A minibinder against a gammaproteobacterial C-type lysozyme inhibitor domain

The surface that the binder covers has two parts. One is the face of a beta sheet, where aromatic and methionine side chains lie among polar and acidic ones. The other is a largely hydrophobic helix at the start of the chain, with the loop that follows it. The target is a C-type lysozyme inhibitor domain-containing protein from Gammaproteobacteria, possibly represented here by one domain, and the binder is a helical miniprotein of 63 residues.

Target sequence: MKKLIMAILLSIAVPAIAQAKPATCQIEDSGKTIYKGKCNFDPQGNGSFYISHPSFAKKLNFEGIMVWIESKDQAVVQATKLSGGASTWGEATRSQKEKACWVGDWFKVCTWAQ

Starting binder sequence: MEFSEEERRKIFFQIMNELREKLPERKRKKLKPSDFYSAFMMKDGMEIAYKKIRELVAKLEAQ

Predicted structure:
Amino acid sequence: MKKLIMAILLSIAVPAIAQAKPATCQIEDSGKTIYKGKCNFDPQGNGSFYISHPSFAKKLNFEGIMVWIESKDQAVVQATKLSGGASTWGEATRSQKEKACWVGDWFKVCTWAQ
Amino acid sequence: MEFSEEERRKIFFQIMNELREKLPERKRKKLKPSDFYSAFMMKDGMEIAYKKIRELVAKLEAQ
Repeated sequence: MKKLIMAILLSIAVPAIAQAKPATCQIEDSGKTIYKGKCNFDPQGNGSFYISHPSFAKKLNFEGIMVWIESKDQAVVQATKLSGGASTWGEATRSQKEKACWVGDWFKVCTWAQ
Repeated sequence: MEFSEEERRKIFFQIMNELREKLPERKRKKLKPSDFYSAFMMKDGMEIAYKKIRELVAKLEAQ
């Protein structure tokens, strides 16, 4: 079983761990901004990405947000839990007015390069 | 020594990206990374979740 995982590792570039790019993030809950400020933006391939910041744990009670791209304008969004694993927030659509933003039923997640 | 959480997350993304690319485009939505992430990230969960992911992929390829 370590053999299978080691074989998979050989097929990926060893990521520059802790080399996520600085960004600006805005997170909304039910139309209200619960975070706006610096964040770490970690692209994961196919447009999918993970955002995090050390302050998320205390301010927001989660570790980070995973945006899983399903198609050009469709994603599934999960918050990674402090206890491990993730809580699915739901499906999201890319905003046409704010193309940096992914909008779900009750949430919005925006990221901008710095 | 052991993989960090960040490393496990990147391994998971790589696995899912590679496996989804093997499927016909219309079947890719049936292999949702969000369905497996929590199980994969649990302590000692990588191998167990990977086996389940591979089982689903094999089923989808056979249809």

Each edit's effect is inferred from how a model rates the predicted interface, so structures and outcomes alike are computed, not measured. A script chooses the edits, and each variant is built on and compared with the baseline, the best design up to that point.

At the start, the binder's first and third helices lie against the sheet, where Phe12, Phe13, Pro33, Ser34 and Tyr37 surround the target's Trp68. The binder's Phe3, Ile11, Ile15 and fourth helix rest on the target's hydrophobic helix.

The first variant combines Glu7Gln and Ile48Lys, and predicted binding is improved. The binder's Glu7 only grazes the target's Ile17, Gln7 has no steady partner, and position 48 makes no lasting contact in either form. The contacts therefore do not explain the gain. A more positive binder may suit the acidic residues on the sheet, but neither edit can be credited alone. Both enter the baseline.

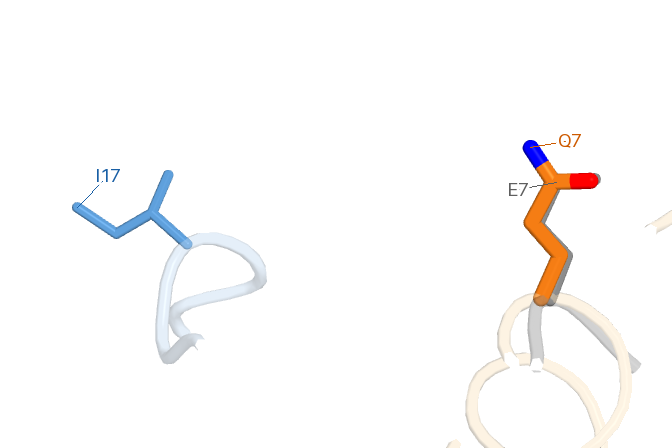
Glu7Gln near the target's Ile17, with the old side chain in gray, the new one in orange and target residues in blue. Dashes in these pictures mark polar contacts in a single prediction; a bond that most other predictions lack is treated as absent in the text.

Glu5Ser is predicted to strengthen binding greatly. In the binder's first helix, Glu5 sits close to the target's Glu63, bringing like charges together. Serine is short and uncharged, and it forms a hydrogen bond with that same glutamate. The size of the gain plausibly reflects a repulsion removed and an attraction added in a single step. Ser5 is carried forward.

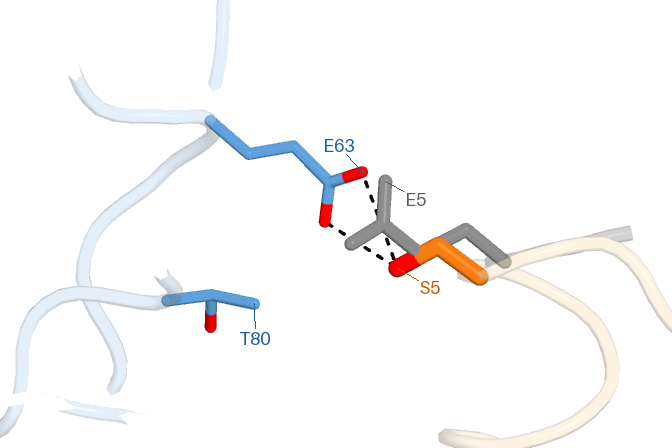
Glu5Ser with the target's Glu63 and Thr80.

With Ser34Ala and Arg54Glu together, predicted binding is essentially unchanged. Alanine in the third helix lies against the target's Trp68 and Val76 as serine does, and it keeps the hydrogen bond to Gln78, which comes from the binder's backbone and needs no hydroxyl. In the fourth helix, Arg54 has no steady partner and Glu54 merely brushes the target's Met1. Neither edit is kept.

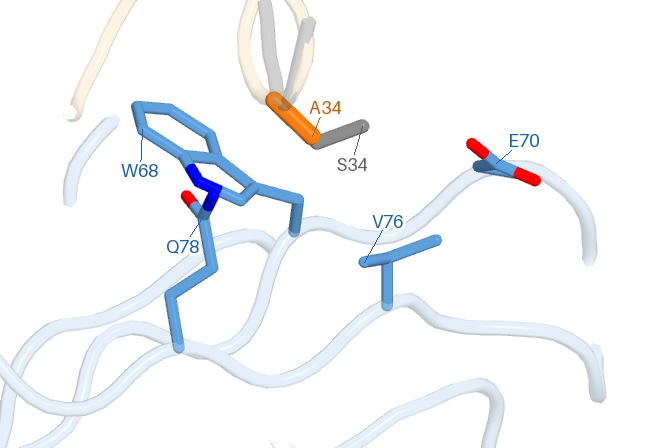
Ser34Ala with the target's Trp68, Glu70, Val76 and Gln78.

Lys10Arg is predicted to be neutral. Both side chains reach from the first helix to form a salt bridge with the target's Asp42, while the accompanying nonpolar contact shifts from the target's Ile17 to Ala18. Either positive group appears to serve, and the baseline retains lysine.

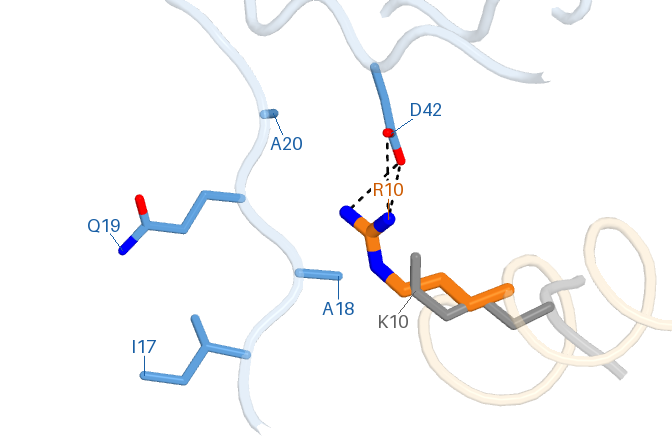
Lys10Arg with the target's Ile17, Ala18, Gln19, Ala20 and Asp42.

Phe3Lys leaves the binder about as likely to bind, by the model. Phe3, in the loop before the first helix, lies on the target's Ile5 and Leu9, whereas lysine finds no stable contact. The binder's Lys10 and Ile15 also part from the target's Ile17 and Ile8, while its Asn17 gains a hydrogen bond to the backbone of the target's Gln44. Either that bond compensates or the lost packing counts for little. The edit is not adopted.

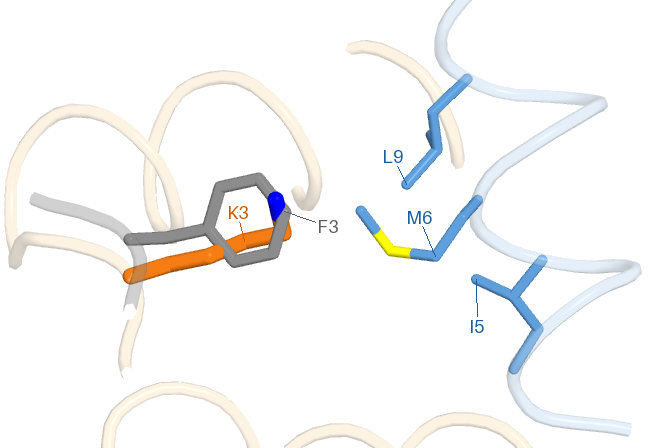
Phe3Lys with the target's Ile5, Met6 and Leu9.

For Gln14Met, the predicted effect is neutral. Gln14, in the first helix, has no steady partner in this baseline. Methionine settles against Pro15 in the target's loop, a reasonable nonpolar match, but the binder's Lys10 loses touch with the target's Ile17. The exchange brings no evident advantage, and glutamine stays.

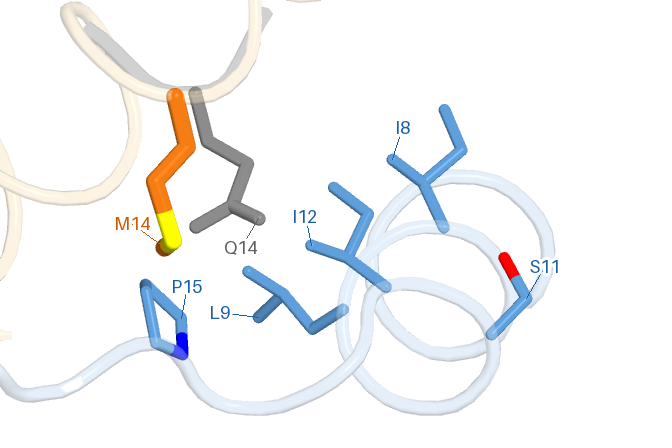
Gln14Met with the target's Ile8, Leu9, Ser11, Ile12 and Pro15.

Under Arg9Lys, the modelled interface deteriorates sharply. Arg9 extends from the first helix across the target's Tyr50 and Met66. Lysine keeps Tyr50 and gains a salt bridge with the target's Glu63, but no longer reaches Met66. The disturbance spreads to the third helix: the binder's Tyr37 loses its contact with Gln78 and trades its hydrogen bond to Thr80 for simple packing, and the binder's Met41 loses its backbone hydrogen bond with the target's Gly85.

Since the charge is conserved, shape is the likely cause. Arginine's long chain and flat guanidinium group can cover aromatic and sulfur-containing side chains in a way that lysine's small amino group cannot. Arg9 remains.

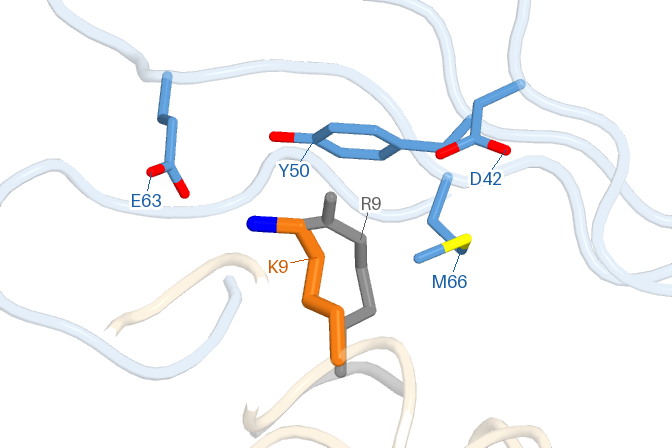
Arg9Lys with the target's Asp42, Tyr50, Glu63 and Met66.

The pair Phe13Val and Pro33Phe is predicted to be beneficial. In the first helix, Phe13 touches the target's Gln44, Met66 and Trp68, and the smaller valine gives up Met66. In the third helix, phenylalanine takes over proline's contact with Trp68 and offers the indole ring a broader surface. Moving aromatic bulk from one helix to the other may give a better fit around the tryptophan, although the two contributions cannot be separated. Both edits join the baseline.

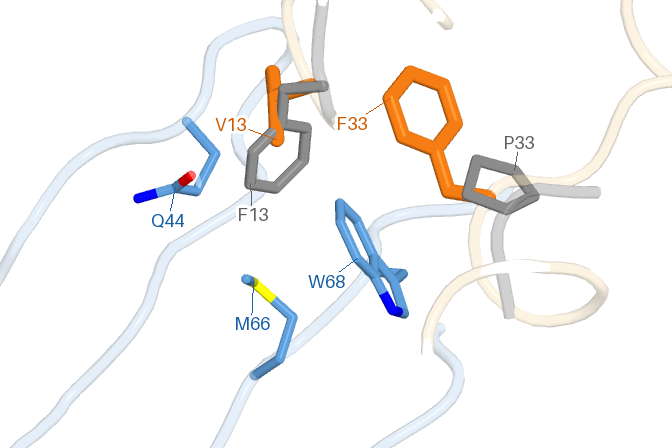
Phe13Val and Pro33Phe with the target's Gln44, Met66 and Trp68.

At the same positions, Val13Tyr with Phe33Leu is predicted to weaken binding. Tyrosine keeps the target's Gln44 and reaches Gly45 but leaves Trp68, which leucine still touches from position 33. The binder's Arg9 gains a salt bridge with the target's Asp42, without rescuing the result. A poorer enclosure of Trp68 is a reasonable inference, though either edit could be responsible. The baseline keeps Val13 and Phe33.

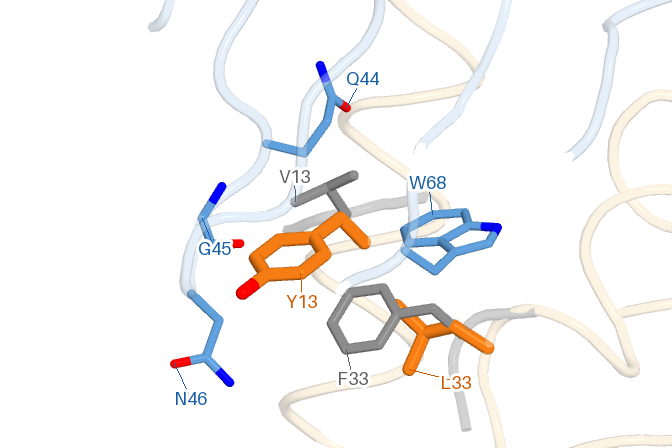
Val13Tyr and Phe33Leu with the target's Gln44, Gly45, Asn46 and Trp68.

Phe3Lys returns alongside Glu47Phe, and predicted binding stays about the same. Lys3 again gives up the target's Ile5 and Leu9. Glu47, in the fourth helix, rests on the target's Met1 and Leu4, but phenylalanine holds neither. The binder's Ile11, Ile15 and Met46 also lose their contacts with the target's helix. That so much packing can go with so little effect suggests that this helix contributes less than the sheet. Both edits are set aside.

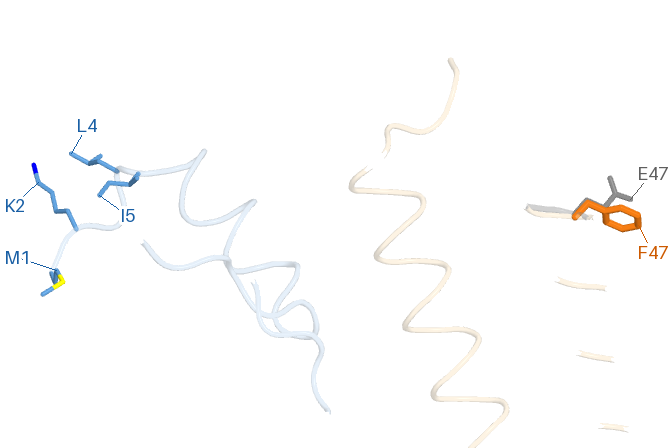
Glu47Phe with the target's Met1, Lys2, Leu4 and Ile5.

A variant carrying Tyr37Thr and Glu47Arg is far less likely to bind, by the model. The binder's Tyr37 spans the target's Met66, Trp68, Gln78 and Ala86, and hydrogen bonds to Thr80. Threonine hydrogen bonds to Trp68 and Gln78 but is too short to cover the rest. Arg47 exchanges packing on the target's Met1 and Leu4 for glancing contact with Lys2 and Ile5. Elsewhere, the binder's Phe3 leaves Ile5, and Arg9 switches its salt bridge from Glu63, its partner in this baseline, to Asp42. The missing ring is the likelier cause, though the pair does not isolate it. The variant is dropped.

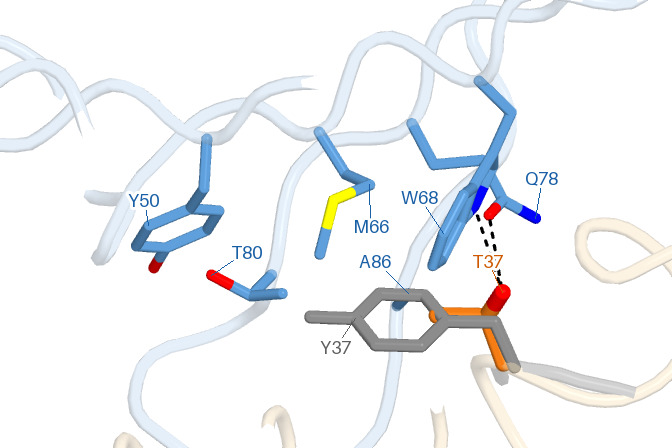
Tyr37Thr with the target's Tyr50, Met66, Trp68, Gln78, Thr80 and Ala86.

Predicted binding is reduced by Gln14Glu with Met41Lys. In the current baseline, Gln14 lies against the target's Ile12 and Pro15 and hydrogen bonds to the backbone of Ala13, whereas glutamate keeps only a faint contact with Ile12. Lys41, in the third helix, preserves methionine's packing and backbone hydrogen bond with the target's Gly85. The binder's Arg9 again moves from Glu63 to Asp42, and its Met46 loses the target's Ile5. Either new charge may be unwelcome in its surroundings, and neither edit is retained.

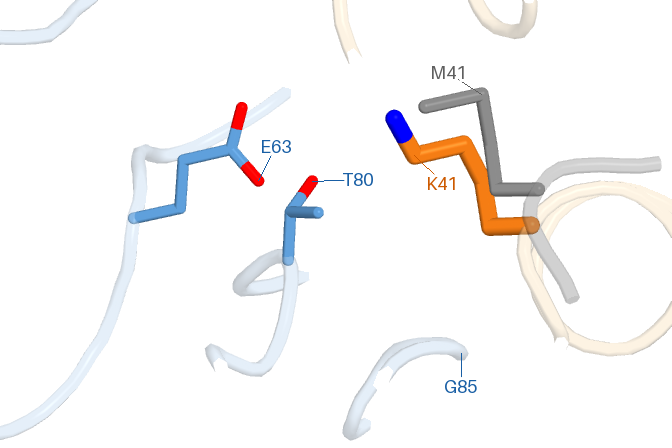
Met41Lys with the target's Glu63, Thr80 and Gly85.

Gln14Ala with Arg20Lys is predicted to be neutral. Alanine still touches the target's Ile12 but loses Pro15 and the hydrogen bond to Ala13. Position 20, further along the first helix, has no steady contact either way, and the binder's Glu47 shifts from the target's Met1 to Lys2. Glutamine's extra contacts thus seem dispensable, so the preceding decline more probably involves one of the added charges. The baseline stands.

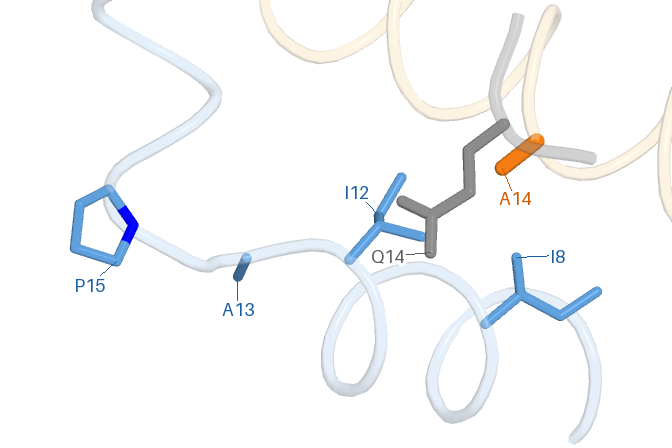
Gln14Ala with the target's Ile8, Ile12, Ala13 and Pro15.

Ser34Ala on its own makes no appreciable difference to predicted binding. In this baseline alanine loses contact with the target's Trp68, while keeping Val76 and the backbone hydrogen bond to Gln78. The hydroxyl appears unnecessary, but removing it gains nothing, and serine stays.

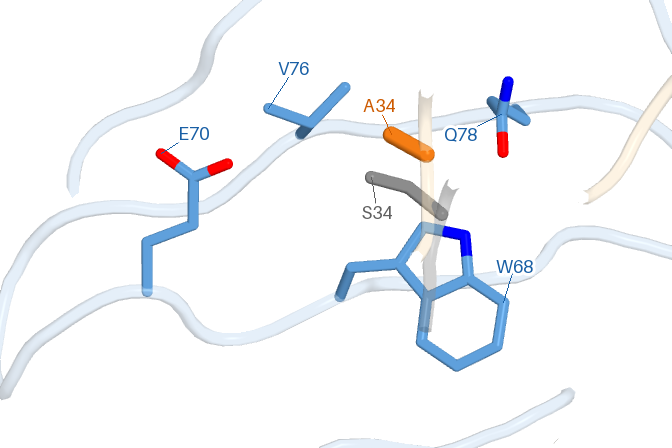
Ser34Ala with the target's Trp68, Glu70, Val76 and Gln78.

When Ser34Gly is paired with Glu47Arg, the modelled interface neither improves nor deteriorates. Glycine loses the packing on the target's Trp68 and Val76, yet its backbone still bonds to Gln78. Arg47 keeps the target's Met1 and loses Leu4. The tolerance of Arg47 here strengthens the inference that Tyr37Thr drives the large decline seen earlier. Neither edit is carried forward.

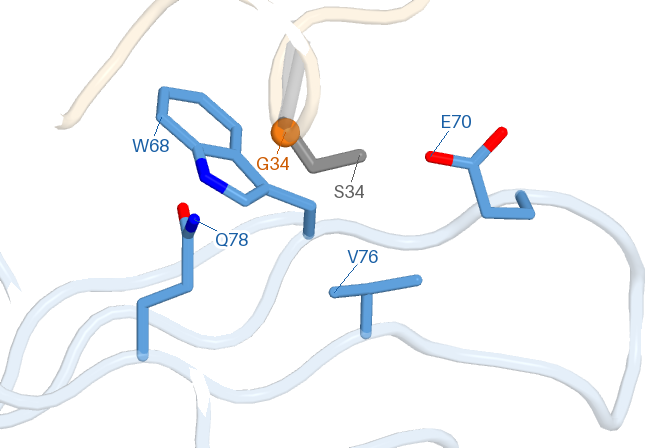
Ser34Gly with the target's Trp68, Glu70, Val76 and Gln78.

Combining Glu21Ala with Ser34Ala leaves predicted binding unchanged. Position 21, in the first helix, has no steady target contact before or after, and Ala34 again keeps the target's Val76 and Gln78 while losing Trp68. Removing a negative charge away from the interface appears to offer little by itself, and the baseline is kept.

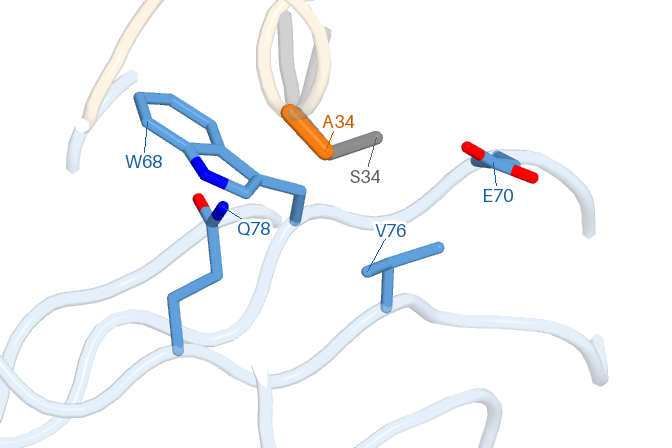
Ser34Ala with the target's Trp68, Glu70, Val76 and Gln78.

The best design overall carries Glu5Ser, Glu7Gln, Phe13Val, Pro33Phe and Ile48Lys. It is predicted to bind far better than the starting design, and its interface is modelled with confidence.

Final binder sequence: MEFSSEQRRKIFVQIMNELREKLPERKRKKLKFSDFYSAFMMKDGMEKAYKKIRELVAKLEAQ

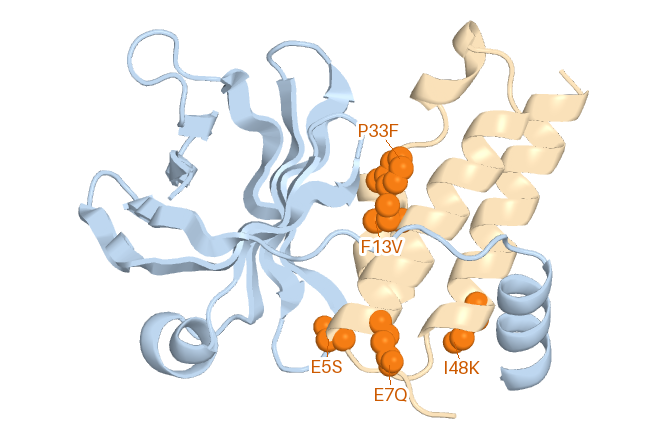
The whole final complex, with the target in pale blue, the binder in pale orange and the side chains that differ from the start as orange spheres.

The predictions favor a binder anchored on the target's sheet. At binder position 9 they favor arginine, lying across the target's Tyr50 and Met66, and at position 37 they point to tyrosine, whose ring covers the sheet while its hydroxyl reaches Thr80. Position 5 does best with a small, uncharged hydrogen bond donor facing Glu63. Around the target's Trp68, the preferred pair is a compact valine at 13 and an aromatic phenylalanine at 33. Lysine or arginine at 10 serves equally opposite Asp42, and serine, alanine or glycine at 34 all preserve the backbone bond to Gln78. Gln7 and Lys48 are favored as a pair, for reasons the contacts leave open.

Packing on the target's hydrophobic helix, including that from binder positions 3 and 47, appears more negotiable. The predictions argue against an acidic side chain beside Glu63, lysine in place of Arg9 and, most probably, a short side chain at 37. They also disfavor Tyr13 combined with Leu33, and Glu14 combined with Lys41.